The target, an EfeO-type cupredoxin-like domain-containing protein from Alphaproteobacteria: MEDRPVKTLASMLALTATLVTAQGAMAQAAEPTVVMSSMSYGKIPSGLKVGDTVTWINRDSVPHTVTARDHSFDLRVAPGQTVKMPLRKAGVFPFFCTYHTMMRGTLTVAPQ

The starting binder, a nanobody numbered sequentially along its chain: EVQLVESGGGLVQAGGSLRLSCVASGISSVVYIDAWYRQPPGNERDWVATIEDDFTNYADSVKGRFTVSRDNAKNTLYLQMNSLEPEDTATYYCWDWETLIWGQGTLVTVSS

Folding the sequences together gives this model.
């Protein structure tokens, strides 16, 4: 008699819990997060204002940059690295990856 | 179809000057070349200067020595490089934000 154990329940452990980013409205206001994967910035947070800090996480195996068109910010985020970027200036900031120029996004930052 | 072609590079002694030009060619009806980057031998590409409308911005290492300018009628971006130092040795690239393309590069060698 072959006993077929419970399977597939442990497979759901591969789904990463993003609970770190969602501790109610106050946690969301404190740590907006951008996860870079699949050669993309993914979803860019809205509702940003001067004084917020954006967390950039690189889940790809290659480096990326977050480089503003006007060069008001320029971060290098190594594979697997997390980098925090305080927002110091209000405005609309198109940005891109200088290694992968089709990776583009826009930060919109309201006054404090 | 659009190509950016830098020119004006060469060998120059420290303290000397060079003027780089970047012109767009091809079929594009709108090209907005707005930045210079450089890649020193064996290193990553570094930002040098950006021009947007009335504003210019420079890397700290070149501020006061380099001047970026643009002739919109000729669709040409310039980089005036004065007081050159050996650390300015690099291949210089222009960048076009609208088409997401790099120029072909022009080598600048500054000898001591």
């Amino acid at each position: 008699m072959e006993d077929r154990p419970v399977k597939t329940l442990a497979s759901m452990l591969a789904l990463t819990a993003t609970l770190v980013t969602a501790q109610g409205a106050m946690a969301q206001a404190a740590e907006p997060t951008v996860v870079m994967s699949s050669m993309s910035y993914g979803k860019i947070p809205s509702g940003l204002k001067v004084g917020d800090t954006v967390t950039w996480i690189n889940r790809d195996s290659v480096p990326h940059t977050v480089t503003a068109r006007d060069h008001s910010f320029d971060l290098r985020v190594a594979p697997g690295q997390t980098v925090k970027m305080p927002l110091r200036k209000a405005g609309v900031f198109p940005f891109f990856c200088t290694y992968h120029t089709m990776m583009r996004g826009t930060l919109t930052v309201a006054p404090q | 179809e659009v190509q950016l072609v830098e020119s004006g590079g060469g060998l120059v002694q420290a303290g000397g000057s060079l003027r780089l030009s970047c012109v767009a060619s091809g079929i594009s009806s709108v090209v907005y070349i707005d930045a210079w980057y450089r890649q020193p031998p064996g290193n990553e590409r570094d930002w040098v200067a950006t021009i947007e409308d009335d504003f210019t911005n420079y890397a700290d290492s070149v501020k006061g020595r380099f001047t970026v300018s643009r002739d919109n009628a000729k669709n040409t971006l310039y980089l005036q490089m004065n007081s050159l130092e050996p650390e300015d040795t690099a291949t210089y690239y222009c960048w076009d934000w609208e088409t997401l393309i790099w120029g072909q590069g022009t080598l600048v060698t500054v000898s001591s």

The site spans target strands, which carry Arg76, Pro94, Phe95, Phe96 and Arg104, and loops, which carry Arg69 to Ser72, Thr98, Tyr99 and Thr101. At the start, the binder's Asp34, Glu52 and Glu98 form salt bridges with target Arg69, and its framework Glu44 pairs with Arg76. Its CDR3 residues Trp95, Trp97 and Leu100 cover the surface around target Phe96 and Thr101.

All structures and binding effects here are computed, and however plausible, none has been measured. Each mutant is compared with the working design, the best so far.

What does D34N+T50I+L100M do to the starting nanobody?

Prediction: It is predicted to improve binding and becomes the working design. In CDR1, Asn34 gives up the salt bridge to target Arg69, while in CDR2, Ile50 settles against Asp70. In CDR3, Met100 keeps the backbone hydrogen bond to target Thr101 and the contact with Arg104, and trades Met102 for Phe96. Flexible methionine may suit that aromatic ring, but no change is tested alone. The gain comes despite other losses, including binder Glu98's salt bridge.

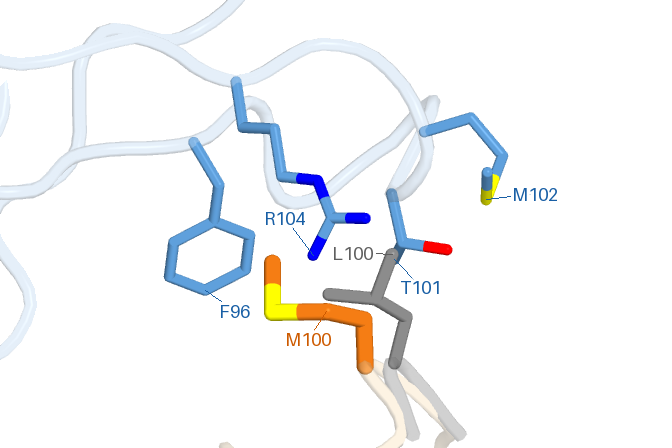
L100M near target Phe96, Thr101, Met102 and Arg104, with the old side chain gray, the new one orange and target residues blue. Dashes in these pictures mark polar contacts in a single prediction; the text counts only contacts that most of the models share.

How does I33F+T99N, in CDR1 and CDR3, compare?

Prediction: The pair is expected to impair binding, and the mutant cannot be placed reliably on the target. Neither original residue holds a steady contact, so the contacts offer no explanation.

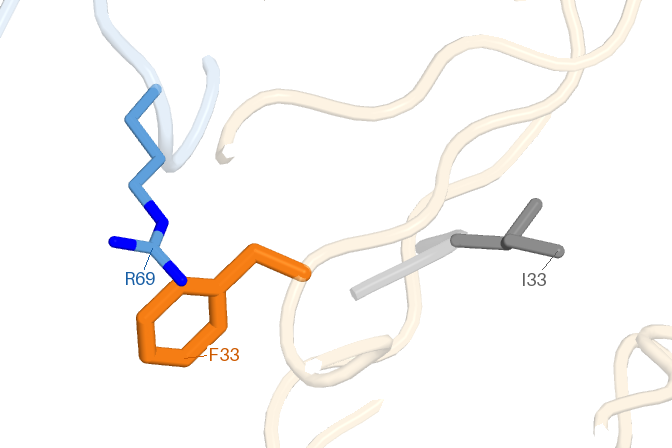
I33F overlaid on the earlier pose, with target Arg69.

What follows from Y32H+N34M+I50T?

Prediction: Modelled binding is greatly impaired, and the pose becomes uncertain. In the working design, CDR1 Tyr32 rests on target Arg69, Asn34 grazes it, and Ile50 lies against Asp70. Disturbing this loop's neighbours together may be costly, though their shares cannot be separated.

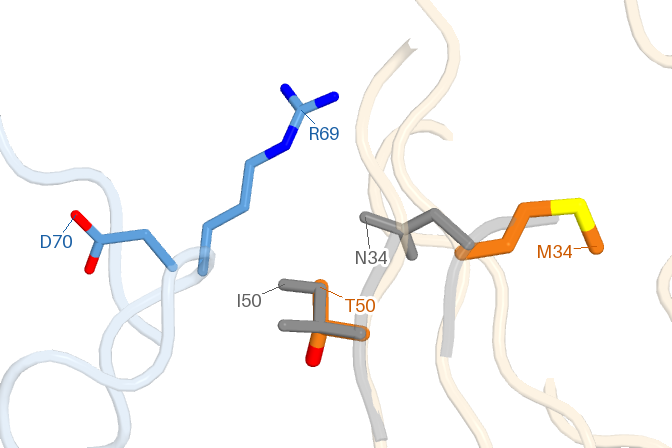
I50T and N34M overlaid on the earlier pose, with target Arg69 and Asp70.

What about F55M alone, in CDR2?

Prediction: This change is predicted to impair binding. Binder Phe55 only brushes target Asp70, yet with methionine no dependable pose emerges. So light a contact does not explain the result.

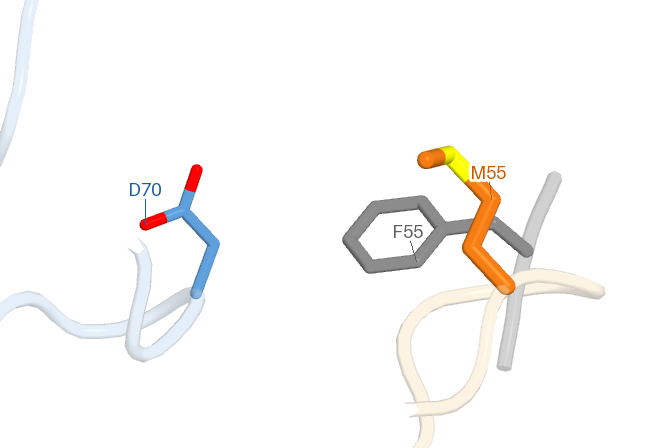
F55M beside target Asp70.

How does I33F+I50T+M100E fare?

Prediction: A large impairment of binding is computed, with no trustworthy pose. The mutant shrinks the side chain against target Asp70 and puts a charge where binder Met100 meets Phe96. Either could matter, as could the added bulk at binder position 33.

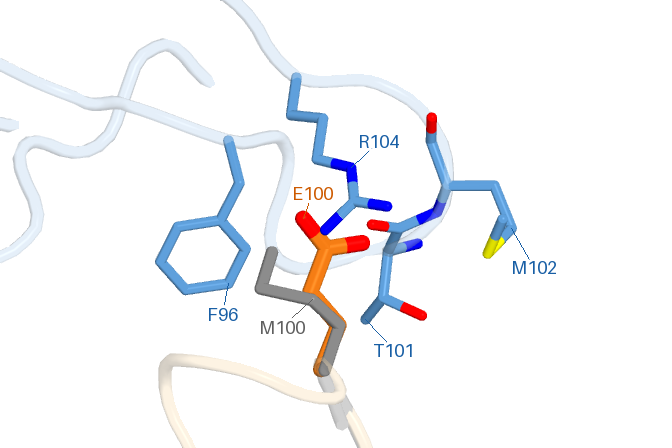
M100E overlaid on the earlier pose, with target Phe96, Thr101, Met102 and Arg104.

What does M100E do by itself?

Prediction: It is predicted to impair binding severely, leaving the placement unresolved. Glutamate might seem a natural partner for target Arg104, but binder Met100 also lies against Phe96. Stripping water from a carboxylate beside that ring probably costs more than a salt bridge could repay.

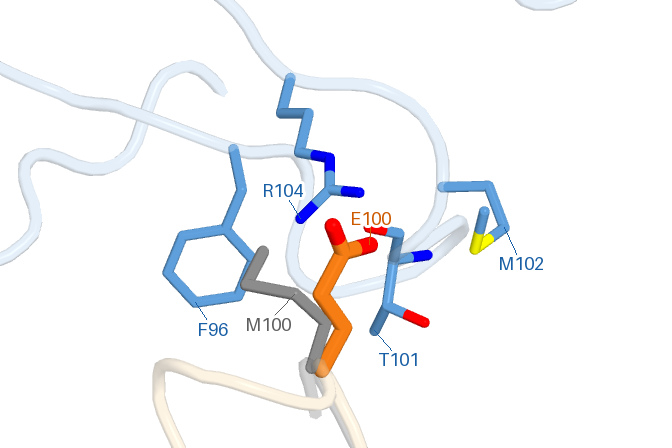
M100E superimposed on the earlier pose, with target Phe96, Thr101, Met102 and Arg104.

What happens with S28T+S29I+M100E?

Prediction: Computed binding is heavily impaired, with no settled pose. The CDR1 serines have no lasting contact with the target, and the glutamate alone is enough to account for the loss.

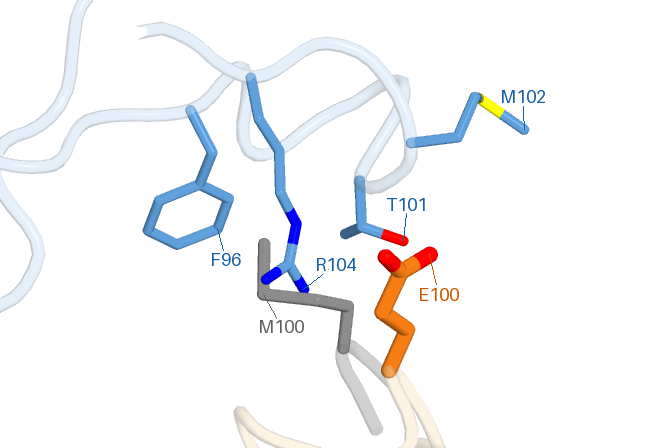
M100E with target Phe96, Thr101, Met102 and Arg104.

And with I33F+M100E?

Prediction: This pair is also expected to impair binding greatly, and its placement is doubtful. Binder Ile33 makes no steady contact, so the likelier cause is the replacement of Met100 against target Phe96.

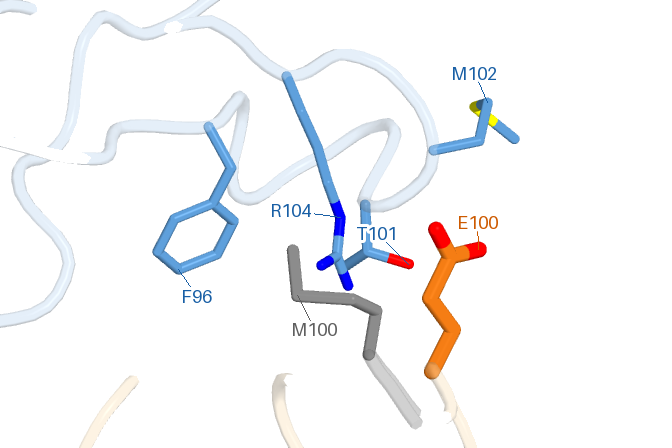
M100E among target Phe96, Thr101, Met102 and Arg104.

What is the effect of I50V+E52L+W97E, across CDR2 and CDR3?

Prediction: The model predicts sharply impaired binding and finds no convincing pose. Valine shortens the side chain at target Asp70, and leucine cannot reproduce binder Glu52's salt bridge to Arg69. Glutamate replaces Trp97, whose broad ring covers target Arg69, Pro94 and Phe96. Both charge pairing and nonpolar packing probably suffer.

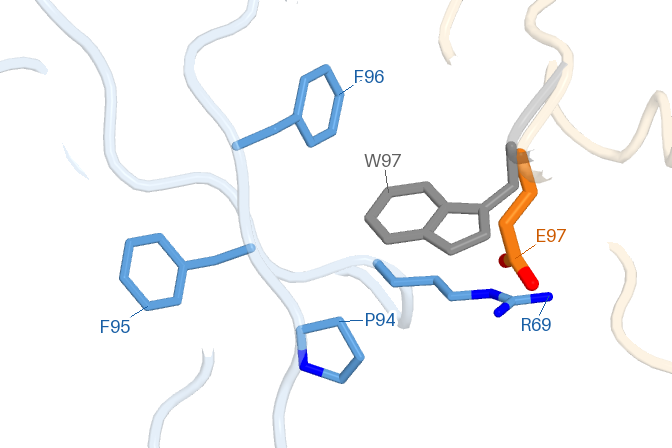
W97E overlaid on the earlier pose, with target Arg69, Pro94, Phe95 and Phe96.

How do the adjacent CDR3 changes T99N+M100E perform?

Prediction: They are predicted to impair binding greatly, with the pose left uncertain. Binder Thr99 has no stable contact, and asparagine there evidently does not offset a charge beside target Phe96.

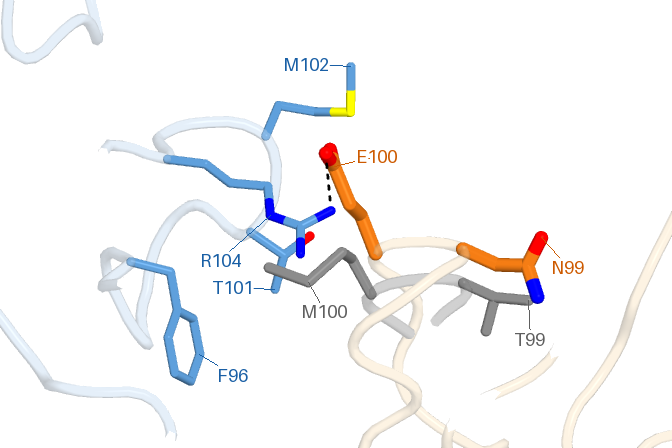
M100E and T99N with target Phe96, Thr101, Met102 and Arg104.

Where does V31K+M100E lead?

Prediction: Binding is again strongly impaired in the model, without a reliable pose. CDR1 Val31 does not steadily touch the target. Lysine balances the glutamate's net charge, so the trouble with Glu100 is probably local.

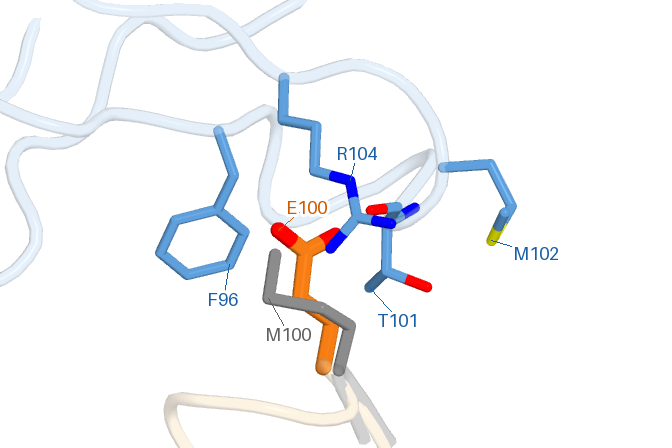
M100E laid over the earlier pose, with target Phe96, Thr101, Met102 and Arg104.

What comes of Y32K+E52D+W97Y?

Prediction: Predicted binding is greatly impaired, and no clear pose is found. All three original residues touch target Arg69. Lysine brings a like charge, aspartate has less reach for the salt bridge, and tyrosine offers a smaller ring to Pro94 and Phe96. Even similar side chains may fit poorly, though none is tested separately.

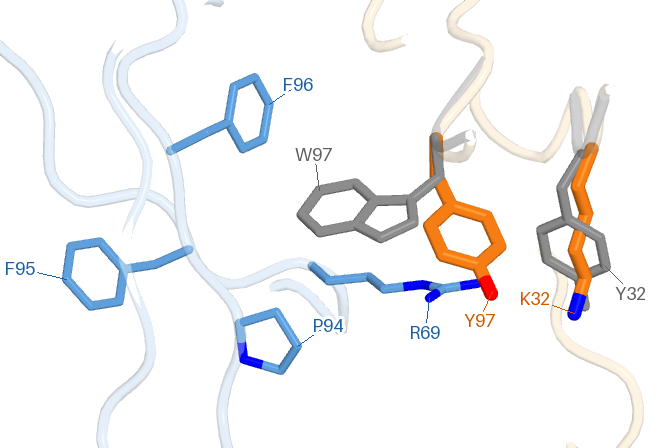
W97Y and Y32K overlaid on the earlier pose, with target Arg69, Pro94, Phe95 and Phe96.

What does F55Y do?

Prediction: It is predicted to leave binding about the same, so the working design stays. Tyrosine keeps the ring, adds a hydroxyl and lies more fully against target Asp70 than phenylalanine does. Extra contact need not bring a gain.

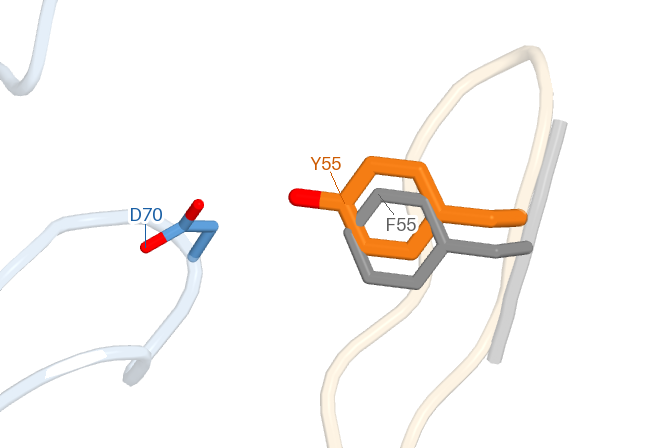
F55Y beside target Asp70.

How does I50Q+E52N+F55L, all in CDR2, compare?

Prediction: The computed result is a major impairment of binding, with no secure placement. Binder positions 50 and 55 both change beside target Asp70, and neutral Asn52 cannot form a salt bridge with Arg69. That lost pairing is a plausible cause, but it is not isolated.

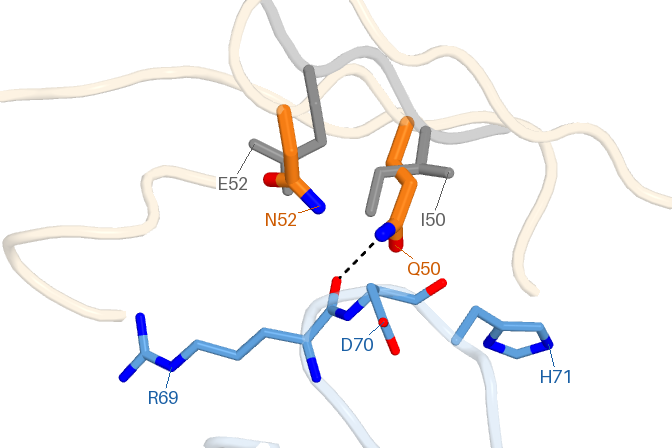
I50Q and E52N with target Arg69, Asp70 and His71.

What about F55I+W97L+M100L?

Prediction: These changes are expected to impair binding greatly, and the pose is unreliable. All stay hydrophobic, but leucine cannot match binder Trp97's flat face over target Pro94 and Phe96. Position 100 returns to a residue that did not pack against Phe96 at the start. Shape probably matters as well as hydrophobicity.

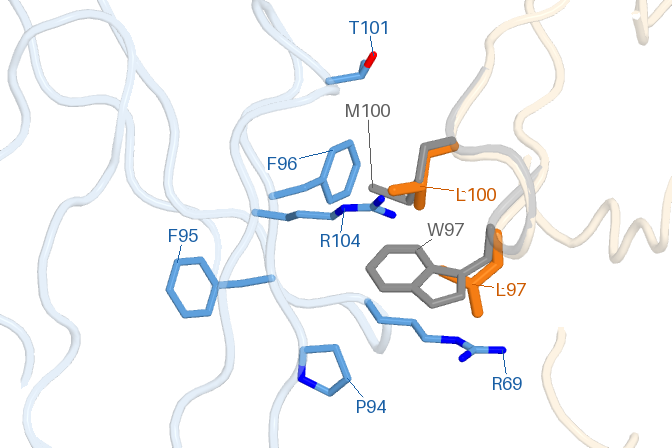
W97L and M100L overlaid on the earlier pose, with target Arg69, Pro94, Phe95, Phe96, Thr101 and Arg104.

What is the result of V31K+I50T+F55L?

Prediction: The mutant is predicted to improve binding, and all three changes carry forward. Thr50 still rests on target Asp70, while Lys31 and Leu55 make no steady contact. Elsewhere, binder Asn34 gains a hydrogen bond to the Arg69 backbone, Glu52 meets Asp70, and Tyr37 takes over from Trp102 against target Thr98. Smaller CDR2 side chains may let the nanobody settle differently. Each change has also appeared in a losing mutant, so a combination's result is no verdict on its members.

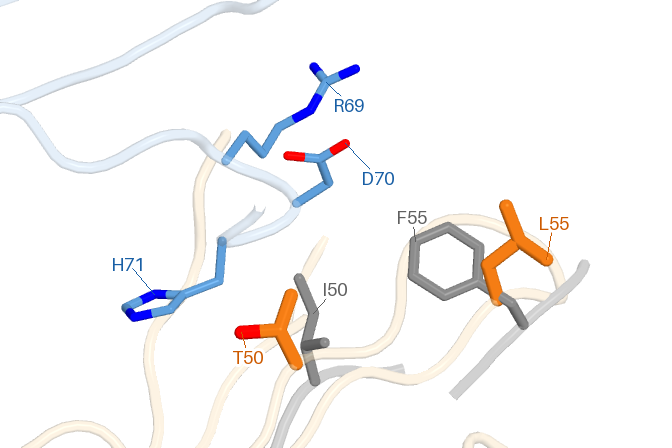
I50T and F55L with target Arg69, Asp70 and His71.

How does T50Q+E52G+M100D fare?

Prediction: Modelled binding is severely impaired, with no credible pose. Glutamine lengthens the side chain at target Asp70, glycine removes the salt bridge to Arg69, and aspartate puts an acid near Phe96. The last two echo earlier losing mutants.

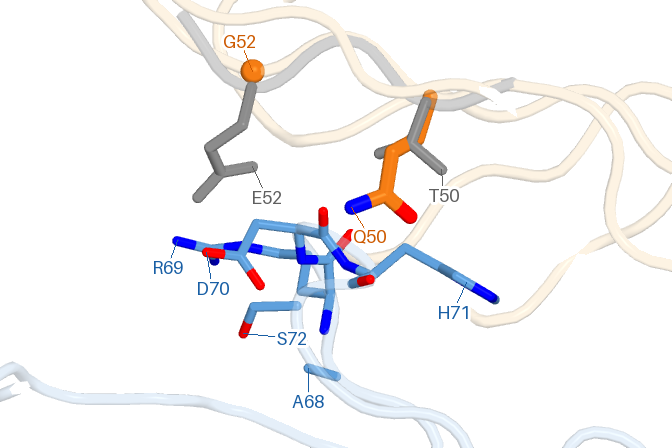
T50Q and E52G overlaid on the earlier pose, with target Ala68, Arg69, Asp70, His71 and Ser72.

What happens with V30S+N57R, in CDR1 and CDR2?

Prediction: An improvement in binding is predicted, and this becomes the working design. Binder position 30 has no steady contact before or after. Asn57 hydrogen-bonds to the backbone of target His71, whereas Arg57 bonds to the backbone of Asp70 and lies along His71 and Ser72. Arginine's reach plausibly helps, although the serine may contribute.

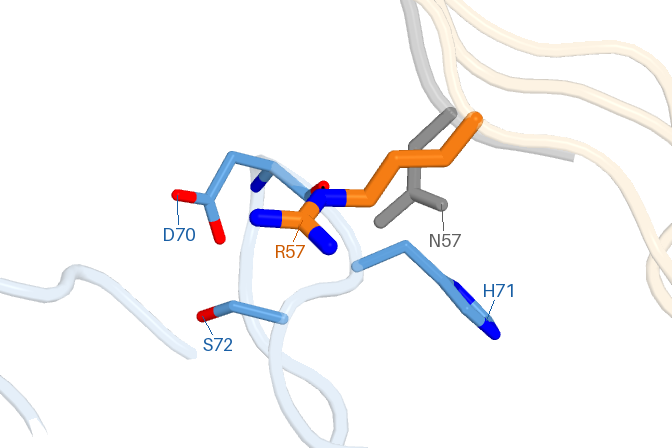
N57R with target Asp70, His71 and Ser72.

What does Y32S do in CDR1?

Prediction: It is predicted to improve binding and is kept. In the working design, binder Tyr32 no longer holds a steady contact, and serine only skims target Arg69. Shedding bulk may help the loop sit, but the contacts do not explain the gain.

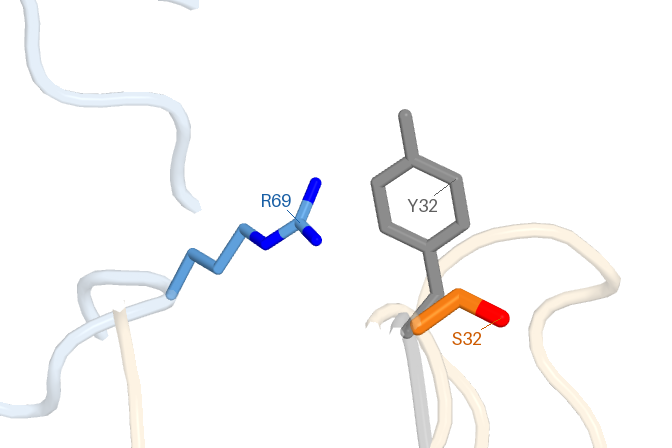
Y32S near target Arg69.

The best design carries V30S+V31K+Y32S+D34N+F55L+N57R+L100M, with position 50 back at its original threonine. It has a confidently modelled interface and is predicted to improve binding greatly over the start.

Its sequence: EVQLVESGGGLVQAGGSLRLSCVASGISSSKSINAWYRQPPGNERDWVATIEDDLTRYADSVKGRFTVSRDNAKNTLYLQMNSLEPEDTATYYCWDWETMIWGQGTLVTVSS

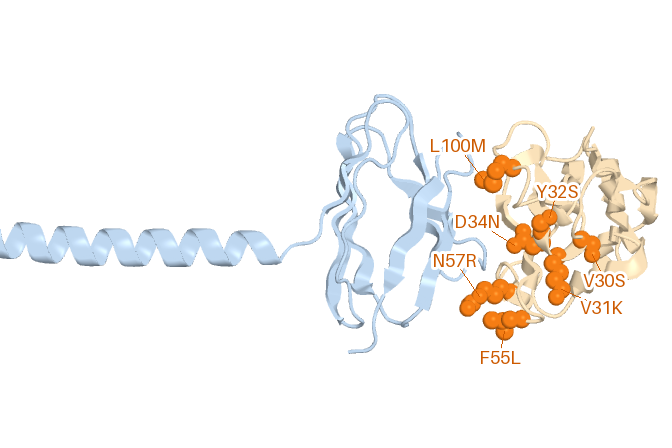
The final complex, with the target pale blue, the binder pale orange and side chains that differ from the start as orange spheres.

For this target, the predictions favor broad nonpolar cover of Pro94 to Phe96 and Thr101, supplied by binder Trp95, Trp97 and Met100. Around target Arg69, they favor Glu52 for a salt bridge, Asn34 for a backbone hydrogen bond and a small serine at 32. Along target Asp70 to Ser72, the favored design has a compact Thr50 and a long Arg57, although the arginine sits near the like charge of target Lys89. The framework also contributes through contacts that no mutant tests: Glu44 with target Arg76 and Tyr99, Trp47 with His71, Tyr37 with Thr98, and Trp102 with Thr101.

The clearest thing to avoid is an acid at binder position 100, despite the nearby target Arg104. The predictions also disfavor replacing Glu52 or Trp97, though those changes are only seen in combinations.